Target: MQRTARRKMIHIDSAKNLEDLKTPPGNRLHQLTDDRAGQHSISINMKYRICFHWNNGSVENVEIVDYH
Binder, the starting parent sequence: EVQLVESGGGLVQAGGSLRLSCAASGFTASILGIYWYRQAPGKEREWVAAISFTGRTYYADSVKGRFTISRDNSKNTVYLQMNSLKPEDTAVYYCNVFTEKSDDDLRKYWGQGTQVTVSS

Structure prediction before any mutation:
């Protein structure tokens, strides 16, 4: 059984630019709006996602967020 | 019992240094990262720095070049070395840990905080 959040964190830690995180498509990389405007999100699964800021070529303020 | 214990806070004059520790114990699930946050009176808690389980470090712009996060993997302890402290660094500093036991069991844990006061 793969540990999905761990794999996603490795990808974030190694990303050189934001576009690196568009692959695989299951990441569902997108910008957030409203109370999280300015953040990006990649999916872990149906329960959890990783939210972060992308600033000056680097990830900031990484947070694992559940959907409830 | 899972515990996160911050220590190393205190009163220091502007320009001084402090080293905070976050000791994690009782964890049976894998730690994904350890994060430092701070909260000044009347303000929202803000992110300061992070270290991922891969060793990659991240810093808020307000502390870059002044603060350094490091980890002692043998002790599950994370340090925040704070140099060139300013009065605006005054806050309660908290550590926060995310763990992954399985894809369906991700948890976050917070410490109780340690007070840092920087006088001018």
């Amino acid at each position: 059984m793969q540990r999905t959040a761990r794999r996603k964190m490795i990808h974030i830690d190694s990303a050189k630019n934001l576009e690196d995180l568009k692959t695989p498509p299951g990441n569902r990389l997108h910008q957030l709006t409203d109370d999280r405007a300015g953040q990006h999100s990649i999916s872990i699964n149906m329960k959890y996602r990783i939210c972060f800021h992308w600033n000056n070529g680097s990830v900031e303020n990484v947070e694992i967020v559940d959907y409830h | 019992e899972v515990q996160l214990v911050e220590s190393g806070g205190g009163l220091v004059q502007a320009g001084g240094s402090l080293r905070l520790s976050c000791a994690a114990s009782g964890f049976t699930a894998s730690i994904l990262g350890i994060y430092w946050y701070r909260q000044a009176p009347g303000k929202e808690r803000e992110w300061v720095a992070a270290i991922s389980f891969t060793g990659r470090t991240y810093y808020a712009d307000s502390v870059k070049g002044r603060f350094t996060i490091s980890r002692d993997n043998s002790k599950n302890t994370v340090y925040l070395q704070m140099n060139s402290l300013k009065p605006e660094d005054t806050a309660v500093y908290y550590c926060n840990v995310f763990t992954e036991k399985s894809d369906d069991d991700l948890r976050k844990y917070w410490g109780q905080g340690t007070q840092v006061t920087v006088s001018s």

The target is a bacterial toxin of the RelE/ParE family, from a type II toxin-antitoxin system. The binder is a nanobody, and both chains are numbered sequentially as shown. Both the structures and the binding effects discussed here come from computation, not from measurement.

The modelled site combines one face of a target helix, including Ala5, Arg6, Ile10 and Asp13, with neighbouring strand residues such as Tyr48, Val59, Glu60 and Ile64. It therefore offers greasy patches edged by charge. In the starting model, the binder's CDR2 lies near the helix around Asp13, while its CDR3 reaches Arg3, Thr4, Ala5, Tyr48 and Ile64. The parent sequence is always the best design so far, and each variant is compared with it.

## S52W with K108L

Q: Do S52W, in CDR2, and K108L, in CDR3, improve predicted binding, or are they a liability?

A: They improve it, according to the prediction, and both enter the parent sequence. Ser52 hydrogen-bonds to the target's Asp13. Trp52 gives that up and lies against the target's Met9, Ile12, Ile50 and Val62. Lys108 only grazes the target's Ile64, whereas Leu108 rests on Tyr48 and Ile64 and its backbone hydrogen-bonds to Tyr48. A likely reason is that two greasy side chains now cover greasy target surface. The substitutions arrive together, so their shares can't be separated.

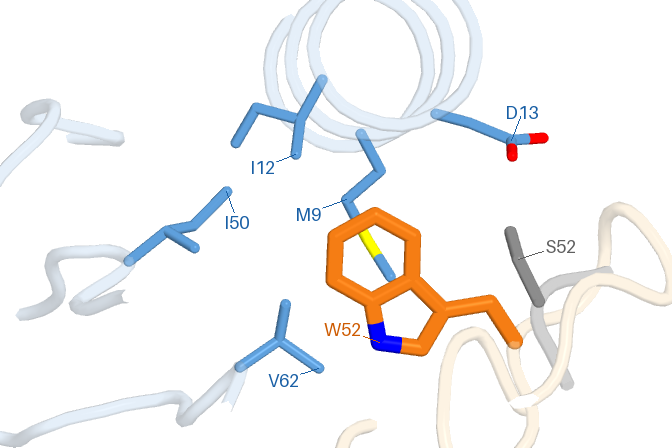
Close-up of S52W, with the old side chain in gray, the new one in orange, and the target's Met9, Ile12, Asp13, Ile50 and Val62 in blue. Each close-up shows one of several predicted models, with close polar atoms joined by dashes; the description keeps to bonds found in a majority of the models.

## I34S with D103E

Q: Describe the change in predicted affinity resulting from I34S, in CDR1, and D103E, in CDR3.

A: Predicted affinity rises, and both substitutions are carried forward. Residue 34 has no steady contact with the target as either Ile or Ser. Asp103 lies against the target's Arg3 and hydrogen-bonds to the backbone of Thr4; Glu103 keeps that bond and adds one to Thr4's side chain. Nearby, the binder's Glu100 gains a salt bridge with the target's Arg3. The longer acid may suit this polar corner better, but the pair doesn't show how much I34S contributes.

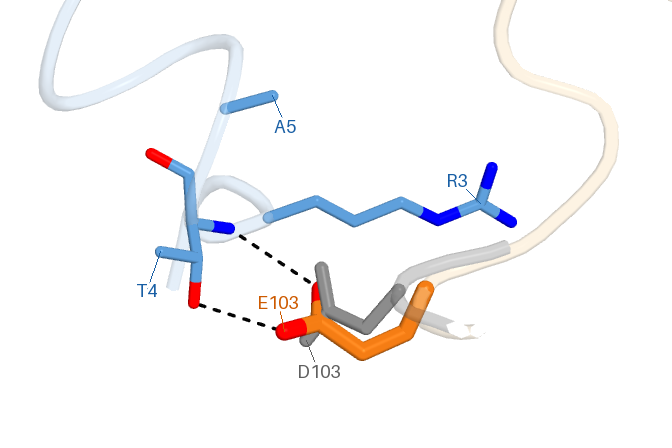
Close-up of D103E, with the target's Arg3, Thr4 and Ala5.

## T54S with R107L

Q: Is the predicted binding of the nanobody to the toxin lower or higher after T54S, in CDR2, and R107L, in CDR3?

A: Much lower, so the parent sequence stays as it was. Thr54 hydrogen-bonds to the target's Asp13 and rests against it, but Ser54 holds no steady contact. The binder's Arg56 also loses its bond to the backbone of Asp13. Residue 107 merely brushes the target's Tyr48 before and after. Serine keeps threonine's hydroxyl but lacks its methyl group, so the lost packing may matter, though R107L can't be cleared of blame.

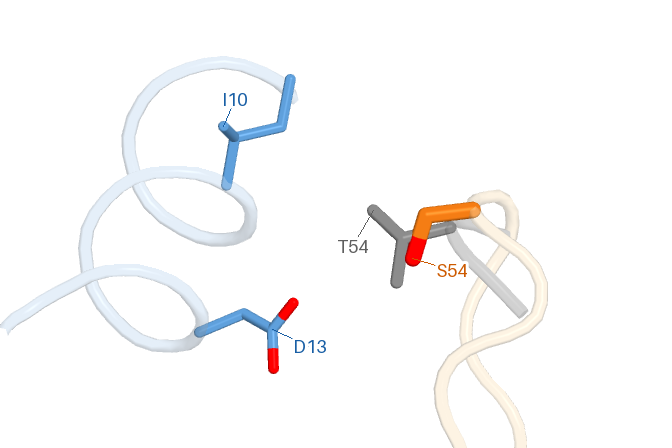
Close-up of T54S, with the target's Ile10 and Asp13.

## F98D

Q: Would the F98D variant, altered in CDR3, plausibly outcompete the parent sequence for the target?

A: No, it would plausibly lose, and by a wide margin in the prediction. The parent sequence is kept. Phe98 lies among the target's Met9, Ile44, Tyr48 and Ile64. With Asp98 the model no longer settles on a trustworthy placement, so no new contacts can be read. The likely reason is that a small, charged side chain is a poor replacement for an aromatic ring in such greasy surroundings.

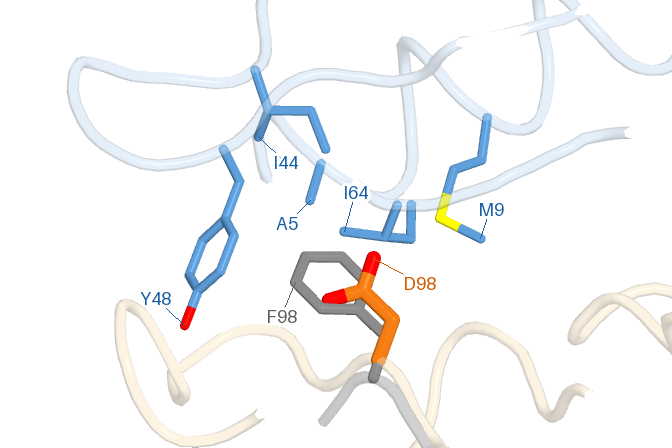
Close-up of F98D, with the variant laid onto the earlier design's pose and the target's Ala5, Met9, Ile44, Tyr48 and Ile64 shown.

## F53G

Q: Does F53G, in CDR2, improve predicted binding, or is it a liability?

A: It's a serious liability in the prediction, and the parent sequence doesn't change. Phe53 covers the target's Arg6, Met9 and Ile10. Gly53 has no side chain to do so and makes no steady contact. Other contacts go too: the binder's Ser30 loses its hydrogen bond to the target's Arg6, and Trp52 moves off Ile50. The simplest inference is that the helix loses a large greasy cover.

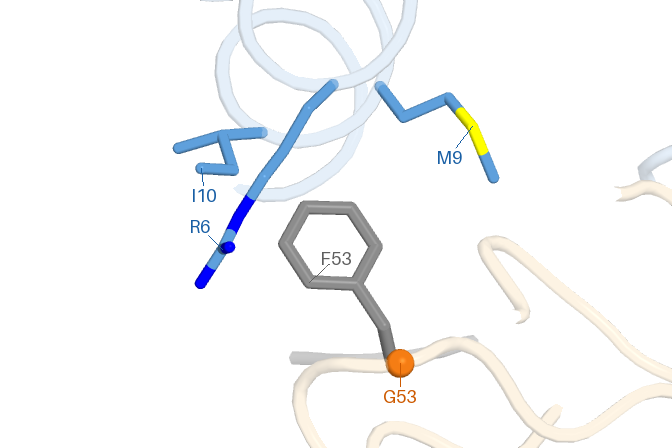
Close-up of F53G, with the target's Arg6, Met9 and Ile10.

## L106I with L108E

Q: Describe the change in predicted affinity resulting from L106I and L108E, both in CDR3.

A: Predicted affinity falls a long way, and neither substitution is kept. Leu106 rests on the target's Ala5 and Tyr48, while Ile106 keeps only Tyr48. Leu108 loses more: its packing on Tyr48 and Ile64 and its backbone hydrogen bond to Tyr48 give way to a glancing contact between Glu108 and Tyr48. A charged side chain probably fits poorly beside Ile64, but the pair leaves each substitution's share open.

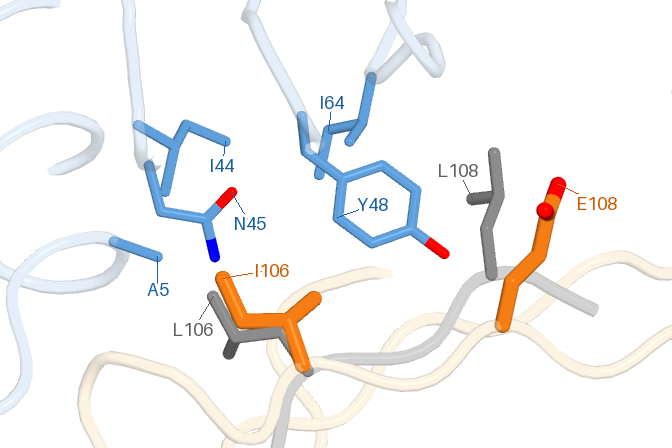
Close-up of L106I and L108E, with the target's Ala5, Ile44, Asn45, Tyr48 and Ile64.

## E103D with R107P

Q: Is the predicted binding of the nanobody to the toxin lower or higher after E103D and R107P, both in CDR3?

A: Far lower, and the parent sequence stands. Glu103 hydrogen-bonds to both the backbone and the side chain of the target's Thr4. Asp103 loses both bonds, and its own backbone bonds to the target's Asn45 instead. Residue 107 stays at the margin of Tyr48 either way. Proline restricts the backbone and may disturb the loop, but the contacts alone don't explain so large a drop or assign it to one substitution.

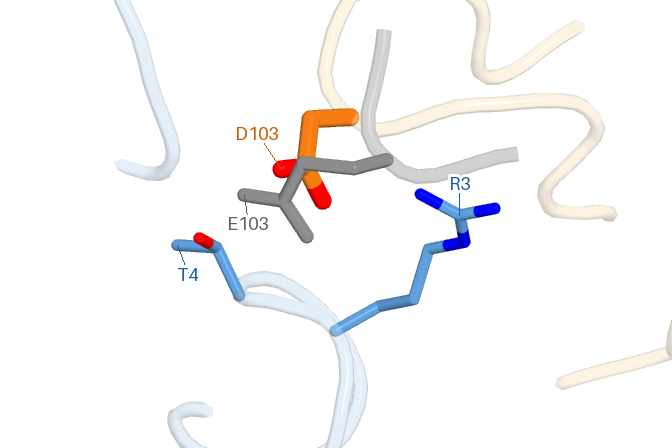
Close-up of E103D, with the target's Arg3 and Thr4.

## Y59N with S102Y

Q: Would the variant with Y59N, in CDR2, and S102Y, in CDR3, plausibly outcompete the parent sequence for the target?

A: Plausibly not; the two look evenly matched in the prediction, and the parent sequence is retained. Residue 59 stays at the edge of the target's Asn61 as Tyr or Asn. Ser102 has only a slight contact with the target's Arg3, and Tyr102 has none that lasts. Residues 59 and 102 have little contact to lose. Yet the binder's Glu103 also loses its hydrogen bonds to Thr4, and the contacts don't show why that costs nothing overall.

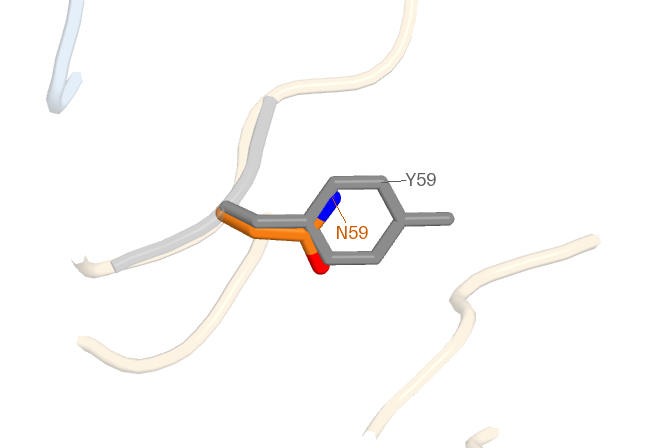
Close-up of Y59N, where no target residue is close enough to be drawn.

## L106N

Q: Does L106N, in CDR3, improve predicted binding, or is it a liability?

A: It's a marked liability in the prediction, and Leu106 stays. Leu106 rests on the target's Ala5 and Tyr48. Asn106 finds new partners: a hydrogen bond to Asn45, packing on Lys47 and a backbone bond to Tyr48. Even so, the variant fares far worse, which suggests that the added polar contacts don't repay the lost greasy ones. Contacts also disappear in the binder's other loops, including Ser30's bond to the target's Arg6.

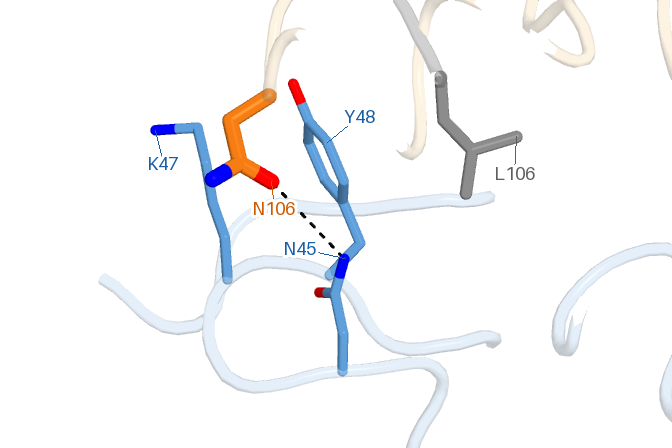
Close-up of L106N, with the old binder laid onto the new pose and the target's Asn45, Lys47 and Tyr48 shown.

## F53L

Q: Describe the change in predicted affinity resulting from F53L, in CDR2.

A: Predicted affinity falls sharply, so Phe53 remains in the parent sequence. Phe53 touches the target's Arg6, Met9 and Ile10; Leu53 keeps the first two and loses Ile10. Leucine is greasy too, so greasiness alone seems insufficient here. The broader aromatic ring probably covers this part of the helix better.

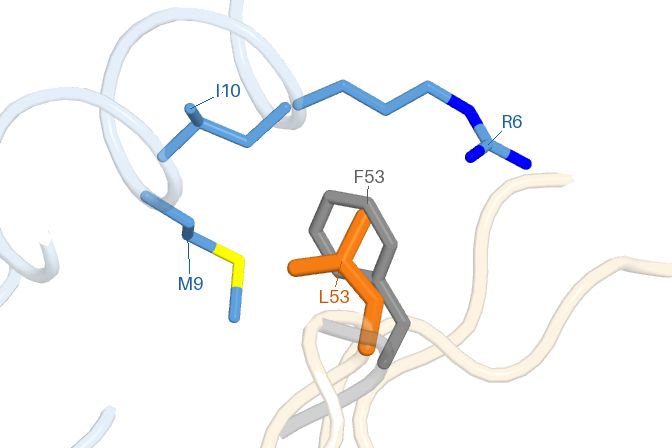
Close-up of F53L, with the target's Arg6, Met9 and Ile10.

## R107E

Q: Is the predicted binding of the nanobody to the toxin lower or higher after R107E, in CDR3?

A: Neither; it's essentially the same, and the parent sequence keeps Arg107. That arginine makes only slight contact with the target's Tyr48. Glu107 forms a salt bridge with the target's Lys47, as opposite charges allow. The new contact brings no predicted gain, perhaps because it lies at the edge of the interface.

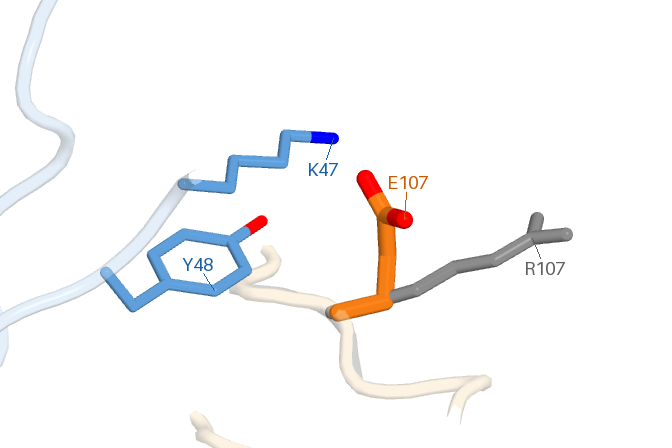
Close-up of R107E, with the target's Lys47 and Tyr48.

## Y58R

Q: Would the Y58R variant, altered in CDR2, plausibly outcompete the parent sequence for the target?

A: Yes, plausibly it would: predicted binding improves, and Arg58 joins the parent sequence. Tyr58 rests on the target's Val59 and Val62. Arg58 keeps both contacts, adds a salt bridge with Asp13, and hydrogen-bonds through its side chain to the backbone of Val59. The binder's Arg56 loses its bond to the backbone of Asp13 in exchange. The likely benefit is a positive charge facing the acidic Asp13 with no loss of packing.

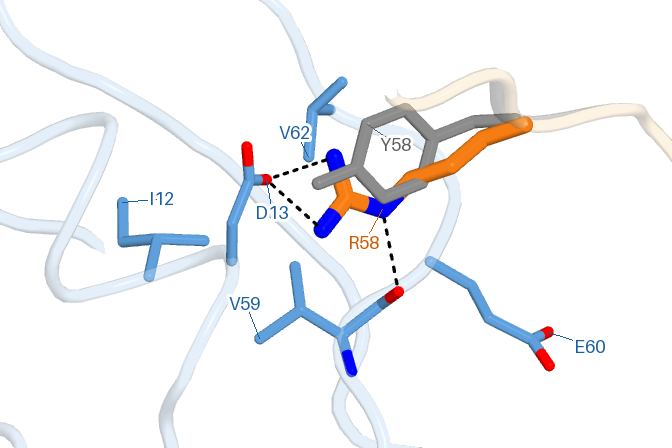
Close-up of Y58R, with the target's Ile12, Asp13, Val59, Glu60 and Val62.

## W52T

Q: Does W52T, in CDR2, improve predicted binding, or is it a liability?

A: It's a heavy liability in the prediction, and Trp52 is kept. Trp52 spans the target's Met9, Ile12, Asp13, Ile50 and Val62. Thr52 retains only Met9 and Asp13, though it gains a hydrogen bond to Asp13. The small polar side chain probably leaves too much greasy surface uncovered, and one hydrogen bond doesn't make up for it.

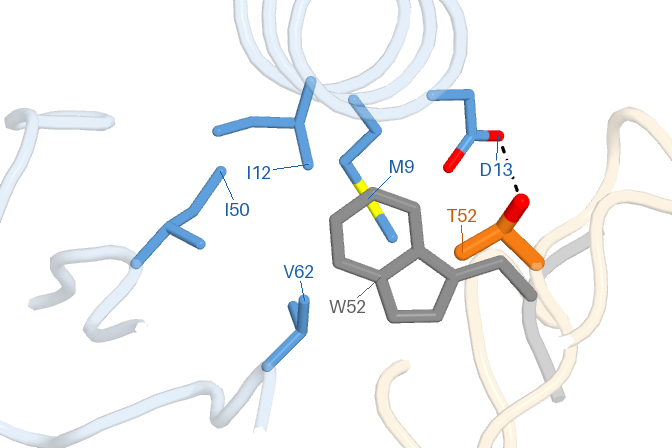
Close-up of W52T, with the target's Met9, Ile12, Asp13, Ile50 and Val62.

## E103D with R107E

Q: Describe the change in predicted affinity resulting from E103D and R107E, both in CDR3.

A: Predicted affinity holds steady, and the parent sequence isn't altered. Glu103 bonds to the backbone and side chain of the target's Thr4. Asp103 instead bonds to the backbones of Arg3 and Thr4 and rests on Gln2. Glu107 only skims Lys47 and Tyr48. Either acid seems able to serve at 103. This also makes proline the likelier culprit in the earlier pairing of E103D with R107P, though the two parents differ at residue 58.

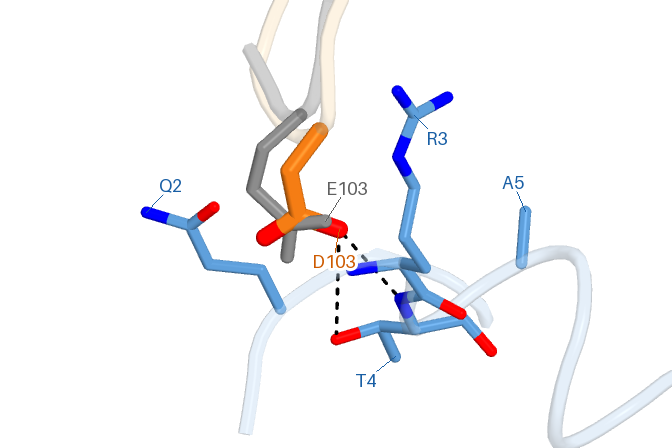
Close-up of E103D, with the target's Gln2, Arg3, Thr4 and Ala5.

## T54N

Q: Is the predicted binding of the nanobody to the toxin lower or higher after T54N, in CDR2?

A: Lower, and Thr54 stays in the parent sequence. Thr54 both hydrogen-bonds to the target's Asp13 and packs against it. Asn54 keeps the bond but not the packing, and the binder's Trp52 also loses Ile50. The hydrogen bond alone appears not to be enough, which fits a role for threonine's methyl group.

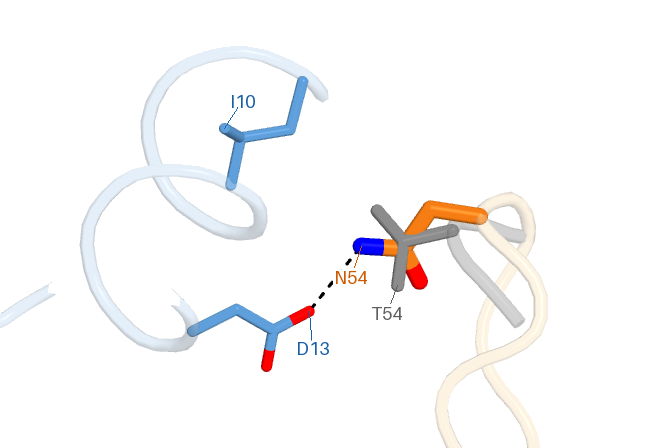
Close-up of T54N, with the target's Ile10 and Asp13.

## R58Y with L108K

Q: Would the variant with R58Y, in CDR2, and L108K, in CDR3, plausibly outcompete the parent sequence for the target?

A: No, plausibly it would lose: predicted binding is worse, and the parent sequence is unchanged. Tyr58 keeps Val59 and Val62 but gives up Arg58's salt bridge with the target's Asp13 and its bond to the backbone of Val59. Lys108 still packs on Tyr48 and Ile64 and gains a salt bridge with Asp66, but loses the backbone bond to Tyr48. Losing Arg58's polar contacts may explain the drop, although the pair can't prove it.

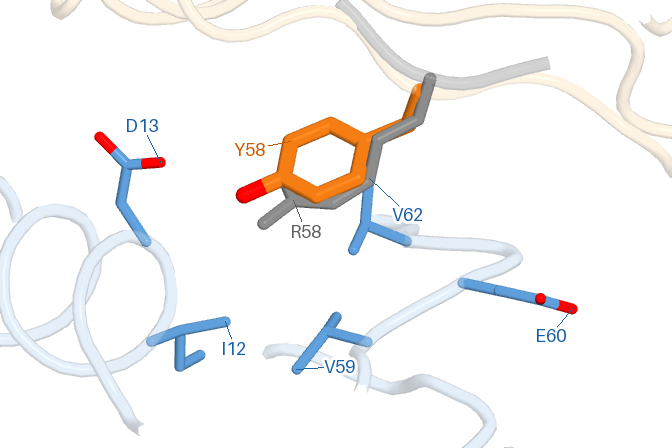
Close-up of R58Y, with the target's Ile12, Asp13, Val59, Glu60 and Val62.

## The best design

The overall best is the Y58R variant, which also carries S52W, K108L, I34S and D103E. Its predicted binding is far better than the starting design's.

Final binder: EVQLVESGGGLVQAGGSLRLSCAASGFTASILGSYWYRQAPGKEREWVAAIWFTGRTRYADSVKGRFTISRDNSKNTVYLQMNSLKPEDTAVYYCNVFTEKSEDDLRLYWGQGTQVTVSS

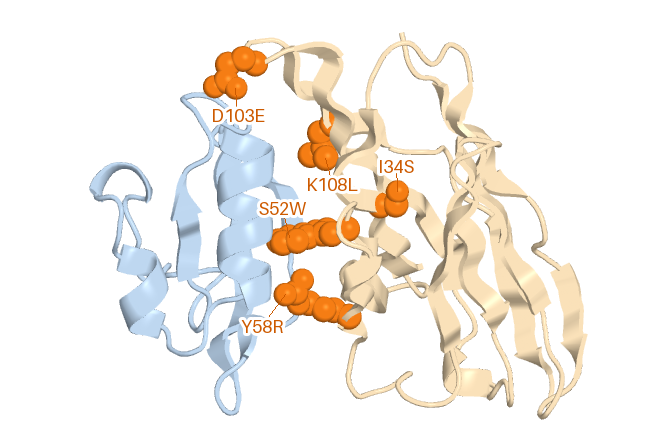
The whole final complex, with the target in pale blue, the binder in pale orange, and the side chains that differ from the start as orange spheres.

## What this target wants

Q: Which binder positions carry the interface, and what does each need?

A: The predictions favor broad aromatic side chains over the target's helix and the strands beside it. Trp52 and Phe53 do this in CDR2, where Thr52, Gly53 and Leu53 all fare far worse. In CDR3, Phe98 and Leu106 fill greasy sites, and Asp98 and Asn106 are heavily penalized. Leucine also looks favorable at 108, but every test there comes with a second substitution.

Around the target's Asp13, the predictions favor Arg58 for its charge and Thr54 for combining a hydrogen bond with packing. Near Thr4, an acid at 103 suits the site, and Glu and Asp may be interchangeable. Position 107 tolerates Glu, while Leu and Pro appear there only in pairs that fail. Positions 59 and 102 look permissive, and the effect of Ser34 is unresolved.

What to avoid, on these predictions, is trading greasy contact for polar contact at the center of the site. New hydrogen bonds at 52 and 106 don't rescue the variants that lose it. Charge helps most where it meets an opposite charge and the packing survives, as with Arg58.